Student: An arginine sits on a loop beside a stretch of leucines, valines and alanines at this site on S-adenosylmethionine decarboxylase proenzyme, from Pseudomonadota.

The target's sequence is MNAPALPCPAVLGHHLLADLQGVASDLLADAALVERVLYQAAQAAGATVVDARFRHFGPGLGVTGVLLLKESHISIHTWPEYGFAAVDVFMCGAARPELAVEVMRAAFVPRTLTLRDQARGPAPG

The 65-residue minibinder starts as SKERRKEEFLDNFKELIELLAERAEEYKKDIDDGNEESREDYISFVEDAVEILKFFAKLFKKLFN

Predicted structure:
């Protein structure tokens, strides 16, 4: 039941999911550092920051945050107690989300980084 | 160890420098191909790349000095 199917646009965006393991706990508990790293990541990707919201759960504890971009968003949640950070980088247009991930790899120095790339766009019909 | 993390930081930083340079070359290629709109994007990207590299140099000193 639908309007005639329009030609499906190409992929509208890429959602990169990065799991950073083996990260030093003091980096993940440093809310100011976490926020600055995400700003640098957005700049490396060629994205424009329009807003941000970060929450630190207390000294030595994790940080959760999101950077709102013209090109979509970057989010992070850190678990210093596990040396682990979960990162979302969703970007459209000419932005290069892989460069954002590489900034975070360089800053957080994880022992391993697991990356998944999910193409996002409307389904046909 | 801390010494191993220092070495990994420097390796990752070197890789980041290379990736930023590759991106800058893409902008220059667009300009060379006649896309004049890319000139402003190129300069803006280079300015951002300089800030990123300065951030990482300061971060290294904070973490390992």
């Amino acid at each position: 039941m639908n309007a005639p199917a329009l030609p499906c646009p190409a992929v509208l965006g890429h959602h990169l999911l990065a799991d950073l393991q083996g990260v030093a706990s003091d980096l993940l508990a440093d809310a100011a550092l976490v926020e600055r790293v995400l700003y640098q990541a957005a700049q490396a990707a060629g994205a424009t920051v329009v807003d941000a919201r970060f929450r630190h759960f207390g000294p030595g504890l994790g940080v959760t945050g999101v950077l709102l971009l013209k090109e979509s968003h970057i989010s992070i949640h850190t678990w210093p107690e596990y040396g682990f950070a979960a990162v979302d980088v969703f970007m459209c247009g000419a932005a290069r989300p892989e460069l954002a991930v590489e900034v975070m790899r360089a800053a957080f120095v994880p022992r391993t980084l697991t990356l998944r790339d999910q193409a996002r766009g409307p389904a046909p019909g | 160890s801390k010494e191993r993390r220092k070495e990994e930081f420097l390796d990752n930083f070197k890789e980041l420098i290379e990736l930023l340079a590759e991106r800058a070359e893409e902008y220059k290629k667009d300009i060379d191909d006649g896309n004049e709109e890319s000139r402003e994007d190129y300069i803006s990207f280079v300015e951002d790349a300089v800030e990123i590299l300065k951030f990482f140099a300061k971060l290294f000193k904070k973490l390992f000095n």

How do they meet?

Tutor: That arginine is the target's R96, and it forms a salt bridge with the binder's E26. Two binder helices lie across the site, the first running past target L99, A106 and V109, the second past target L33, Q40 and A44. Every structure and binding outcome here is a computer prediction, not a measurement. Each variant is compared with the reference, the best design so far.

Student: What does I52A do to the binder?

Tutor: It comes out far behind in the prediction. I52, on the second helix, rests against target Q43 and A44. Alanine gives up that packing and shows only a backbone hydrogen bond to target Q40. On the first helix, R5 also loses target A24, and L16 loses target E102. The smaller side chain probably leaves a gap that nothing in this design makes up for.

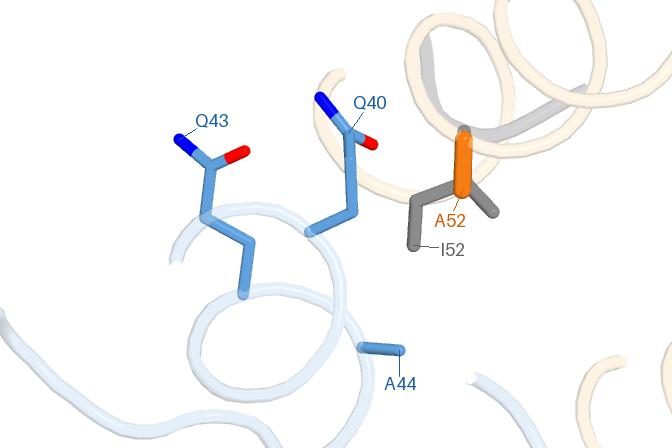
I52A beside target Q40, Q43 and A44, with the old side chain gray, the new one orange and the target's residues blue. Here and below, any dashes link polar atoms that lie close in one sampled model; the description keeps to bonds found in a majority of the models.

Student: And E51S together with I52A?

Tutor: The pair is predicted to impair binding severely. Binder E51 only grazes target Q40, and serine just brushes Q40 and Q43. A52 again trades packing for the backbone hydrogen bond. Since I52A is so costly alone, this says little about the serine.

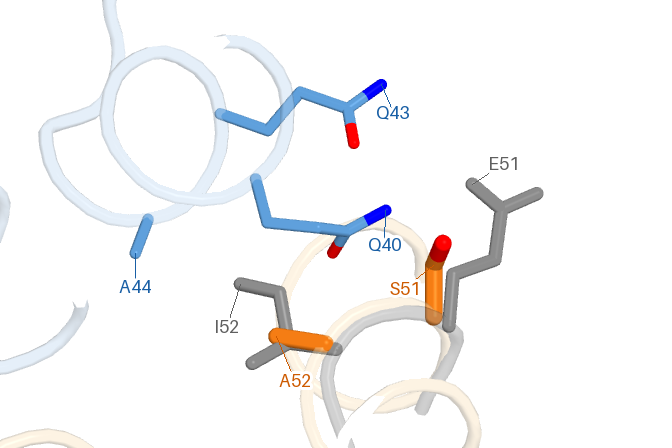
The I52A and E51S edits near target Q40, Q43 and A44.

Student: How about F55L?

Tutor: That is a large predicted loss. The F55 ring, on the second helix, lies against target R36, V37 and Q40. With leucine, the model cannot place the binder reliably, so there are no new contacts to read. Leucine is still hydrophobic, which suggests that the ring's size and shape matter too.

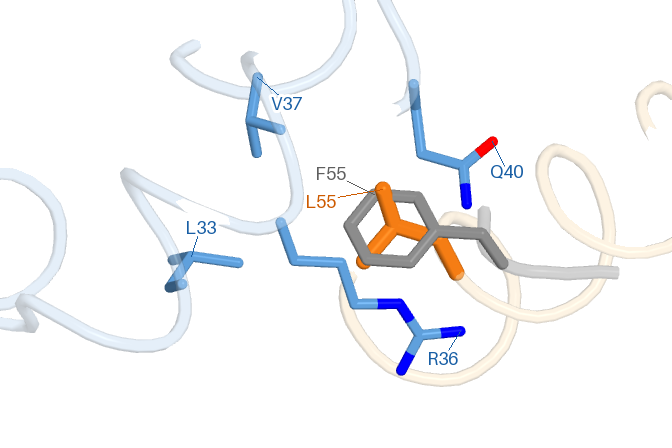
F55L with target L33, R36, V37 and Q40.

Student: What happens with D48N?

Tutor: The prediction is about level, and the reference stays. D48, on the second helix, leans on target Q43. Asparagine keeps that contact and adds a hydrogen bond to it, while binder R5 slips off target A24. An extra hydrogen bond need not bring a gain, since polar groups can also bond with water.

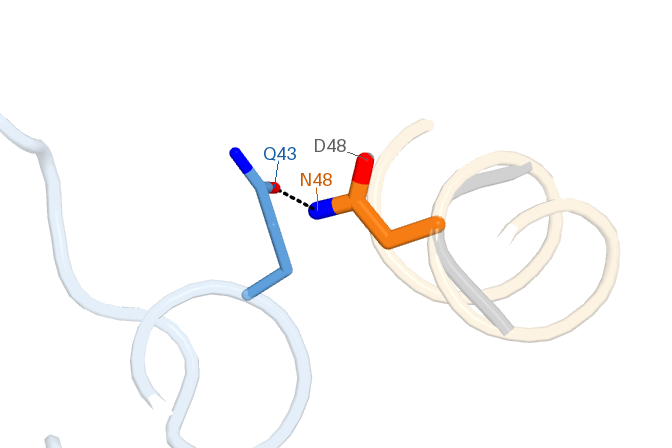
D48N next to target Q43.

Student: What about R4E with I52A?

Tutor: The calculation strongly disfavors them. On the first helix, R4 sits near the like charge of target R111, and glutamate turns that into a salt bridge. But A52 again loses the packing against target Q43 and A44. Whatever the bridge is worth, it does not offset that edit.

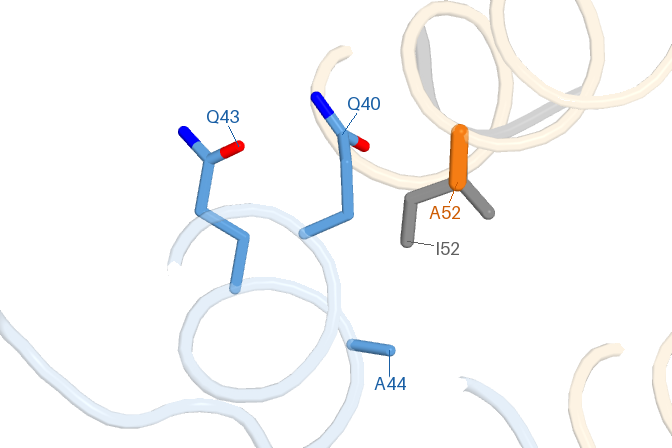
The I52A edit of this pair, with target Q40, Q43 and A44.

Student: How does E8R fare?

Tutor: It comes out ahead in the prediction and becomes the reference. E8, on the first helix, only skims target V109 and P110. Arginine hydrogen-bonds to the P110 backbone and lies along target R111, despite their shared charge. Its reach and hydrogen-bond donors plausibly outweigh the repulsion.

Other contacts shift too. Binder R5 settles against target V109 while losing its hydrogen bond to target G22, and binder F55 gains target L33. The close like-charge pairings of binder R4 with target R111 and binder E15 with target E102 disappear.

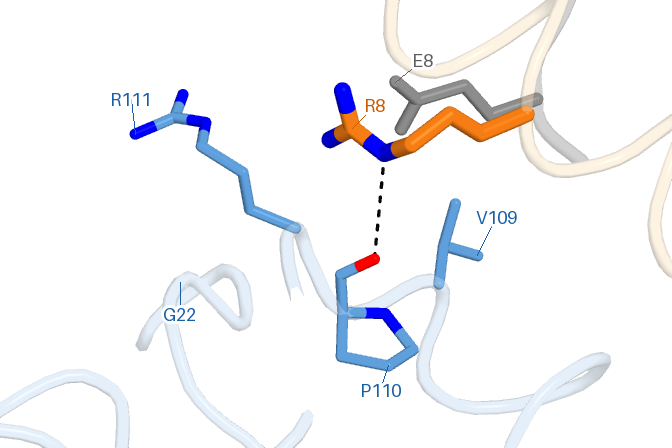
E8R among target G22, V109, P110 and R111.

Student: With R8 in place, what does E26I do?

Tutor: It is computed to be highly unfavorable. E26, on the first helix, loses its salt bridge with target R96, which isoleucine hardly reaches. Along the same helix, L16 loses target E102 and R23 loses target L99, though D48 on the other helix gains a hydrogen bond to target Q43. The charge pair may help hold this end of the helix down.

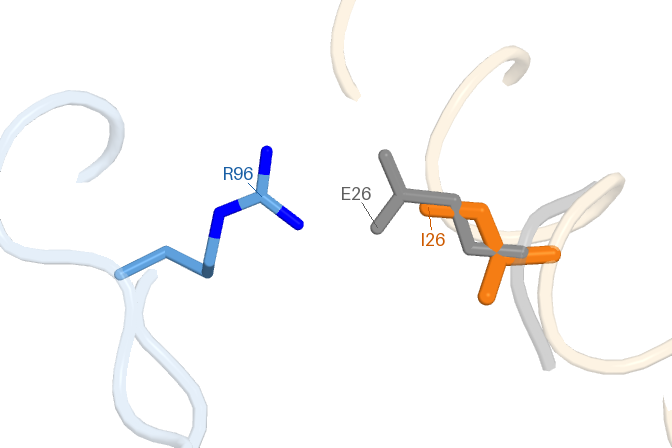
E26I near target R96.

Student: And N12D?

Tutor: The variant falls far behind in the prediction. N12, on the first helix, nestles against target R105 and A106 and hydrogen-bonds to the R105 backbone. Aspartate keeps the packing but loses the bond, probably because it lacks the amide's donor for a backbone carbonyl. Binder R8 also stops lying along target R111, and binder L16 leaves target E102. A new hydrogen bond from binder R23 to target A94 does not compensate.

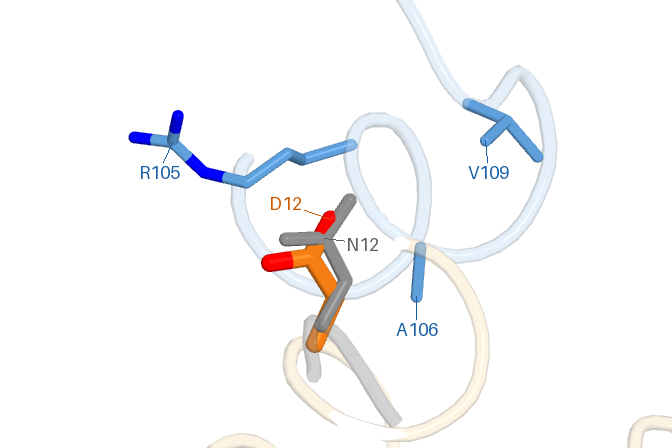
N12D with target R105, A106 and V109.

Student: What comes of F9M and I52S?

Tutor: Together they give a large predicted loss. On the first helix, methionine keeps F9's contact with target V109. I52 covers target Q40, Q43 and A44 in this reference, whereas serine makes only glancing contact with Q40 and A44. Binder R8 gains target P110 and binder L19 gains target E98, but I suspect the lost packing at 52 matters more. Neither edit is tested alone.

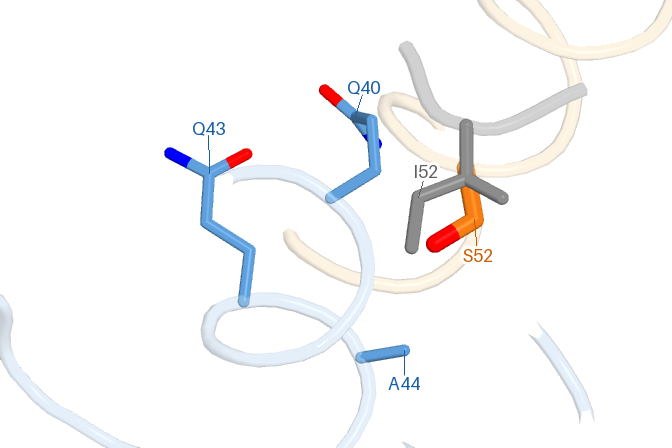
The I52S edit of this pair, beside target Q40, Q43 and A44.

Student: How about R5L with F55A?

Tutor: They are predicted to impair binding greatly. Leucine at binder position 5 meets target V109, as arginine does. Alanine at 55 gives up the ring's spread over target L33, R36, V37 and Q40, keeping a faint touch on Q40. That fits the F55L result, although R5L could share the cost.

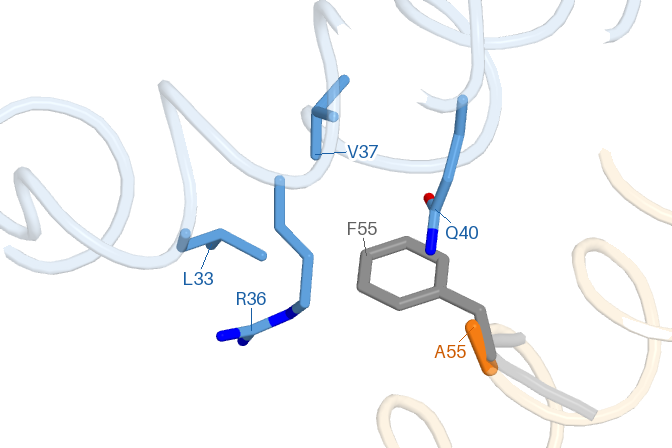
The F55A edit of this pair, with target L33, R36, V37 and Q40.

Student: What does S44T do?

Tutor: The calculation sees essentially no change, so the reference holds. Neither serine nor threonine at this spot on the binder's second helix keeps any lasting contact with the target, so the added methyl presumably has little to act on.

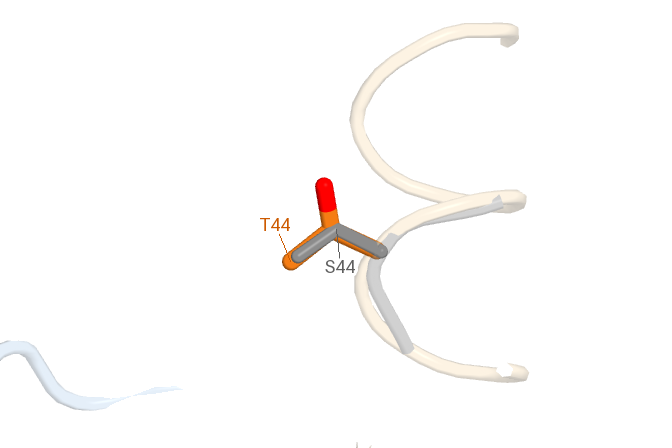
S44T, with no target residue close enough to be drawn.

Student: And R5Q with N12E?

Tutor: That combination is heavily disfavored by the calculation. In the reference, binder R5 rests on target V109 and binder N12 bonds to the target's R105 backbone. The variant has no dependable modelled position, so its contacts are unknown. Glutamate lacks the amide donor, as aspartate does, and is longer besides, but its effect cannot be separated from that of R5Q.

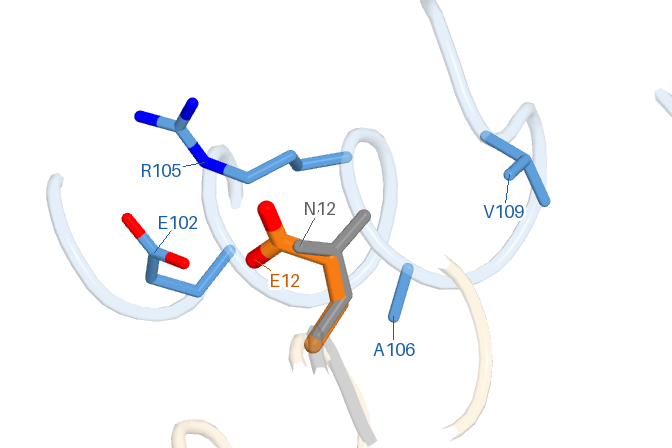
The N12E edit of this pair, with target E102, R105, A106 and V109.

Student: What about E26Q?

Tutor: It brings a steep predicted loss. The salt bridge to target R96 goes, and glutamine holds no stable contact with the target. Because glutamine is nearly glutamate's shape, this and E26I together point to the negative charge as what counts.

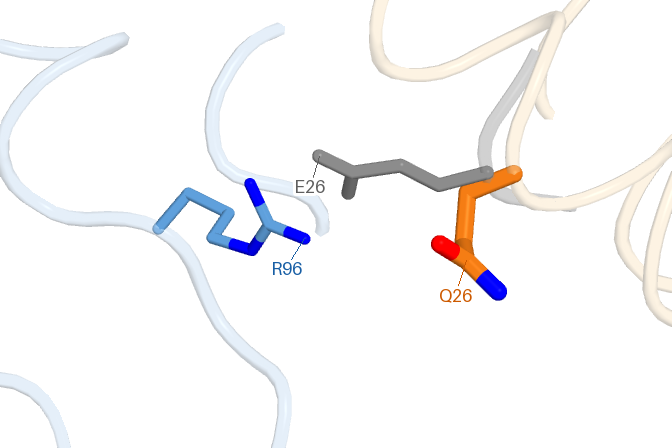
E26Q near target R96.

Student: How do D48H and E51R fare?

Tutor: They come out behind in the prediction, by a plain margin. Histidine keeps D48's contact with target Q43 and adds a hydrogen bond, while arginine at 51 just grazes target Q40, as glutamate does. Binder E15 again sits close to the like charge of target E102. That may contribute, but the contacts do not clearly explain the loss.

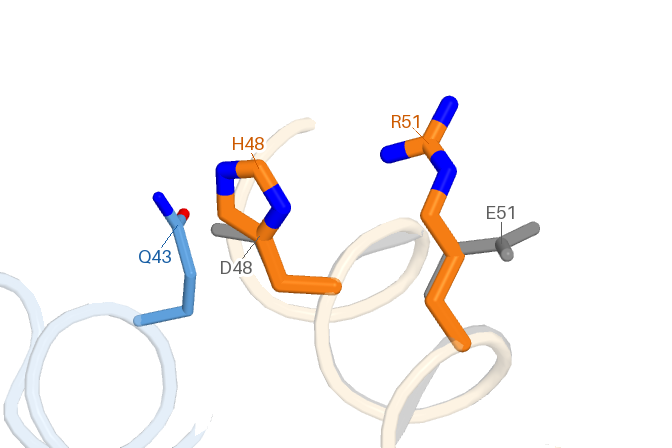
D48H and E51R, with target Q43.

Student: What happens with E15R and D48N?

Tutor: The calculation favors the pair, and both edits join R8 in the new reference. On the first helix, E15 lightly touches target E102, whereas arginine has no persistent target contact. N48 leans on target Q43 as aspartate does, and binder R23 gains a hydrogen bond to the backbone of target A94.

Removing a negative charge near E102 could help, and D48N alone is about level in the starting design. Still, E15R is never tested alone, so the credit belongs to the pair.

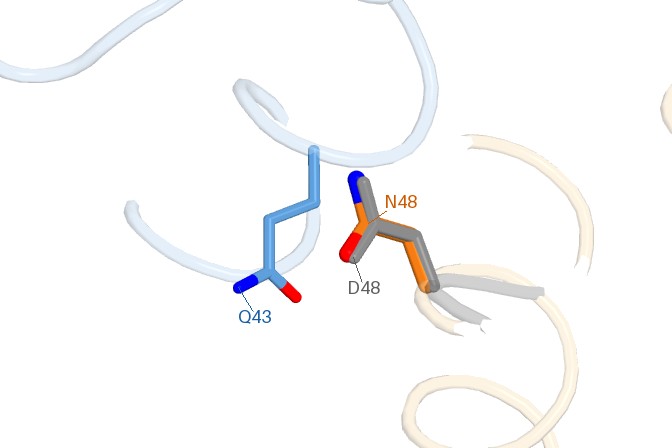
The D48N edit of this pair, next to target Q43.

Student: And E47R with I52A?

Tutor: The predicted binding is roughly unchanged, and the reference stays. Binder position 47, on the second helix, makes no sustained target contact with either side chain. A52 once more swaps packing against target Q40, Q43 and A44 for a backbone hydrogen bond to Q40. The contacts do not explain why that is tolerated here. E47R or the edits already carried forward may compensate, so the cost of shrinking I52 seems to depend on the rest of the binder.

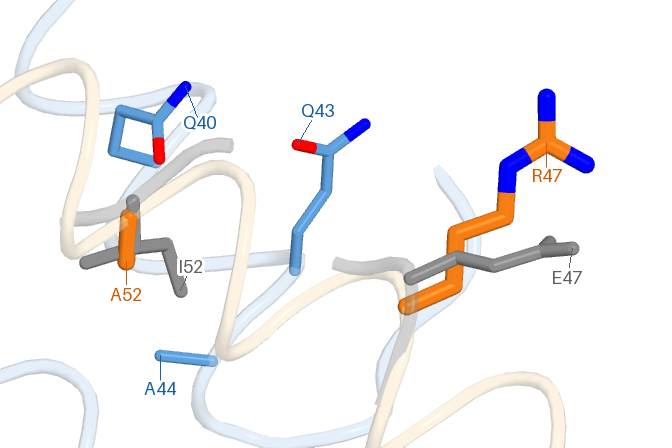
I52A and E47R, with target Q40, Q43 and A44.

Student: What do F55Y and F56W do?

Tutor: They are computed to be very unfavorable. Tyrosine at 55 keeps target R36 and Q40 but loses the hydrophobic L33 and V37. Its neighbor F56 lies over target V103, A106 and A107, and tryptophan retains only A106. Binder R15 gains a salt bridge with target E102, while also nearing the like charge of target R105. The larger, more polar rings probably fit these surfaces less well, though their separate costs are unknown.

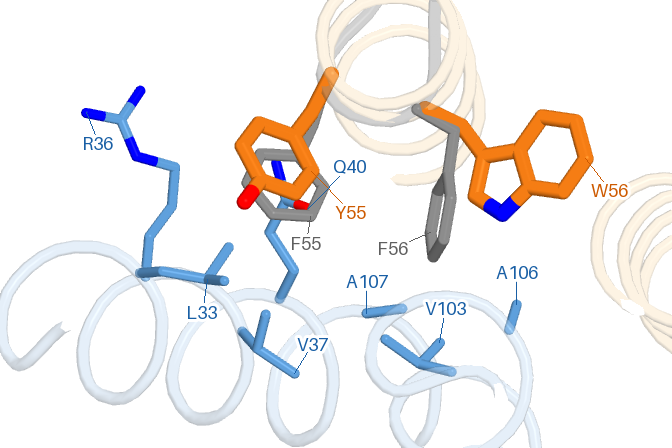
F55Y and F56W among target L33, R36, V37, Q40, V103, A106 and A107.

Student: Which design is best overall?

Tutor: The one carrying E8R, E15R and D48N. It comes out far ahead of the start in the prediction, with a confidently modelled interface.

Its sequence is SKERRKERFLDNFKRLIELLAERAEEYKKDIDDGNEESREDYISFVENAVEILKFFAKLFKKLFN

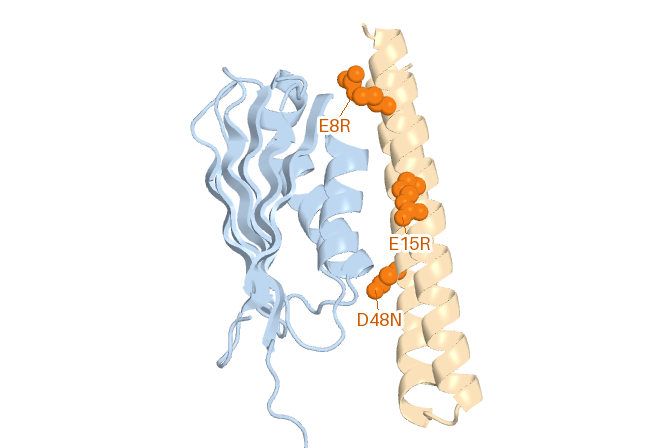
The whole final complex, with the target pale blue, the binder pale orange and the side chains that differ from the start as orange spheres.

Student: So what does this target want from a binder?

Tutor: The predictions favor a hydrophobic middle with specific polar contacts around it. On the binder's second helix, that means phenylalanines at 55 and 56, over target L33 and V37 and over target V103, A106 and A107. Isoleucine at 52, against target Q40, Q43 and A44, is the safer choice, though alanine is tolerated in one setting. Binder L16, L19, L20, L59 and L63 extend the packing and binder K62 pairs with target D30, but these are untested.

On the first helix, the predictions favor arginine at 8 for the target's P110 backbone, asparagine at 12 for its R105 backbone, and a negative charge at 26 for its R96. Arginine at 15 and asparagine at 48 are favored as a pair. They argue against an acid at 12, an uncharged residue at 26, a smaller side chain at 55, and enlarging both rings at 55 and 56. They also warn that a new hydrogen bond or salt bridge may not repay lost packing.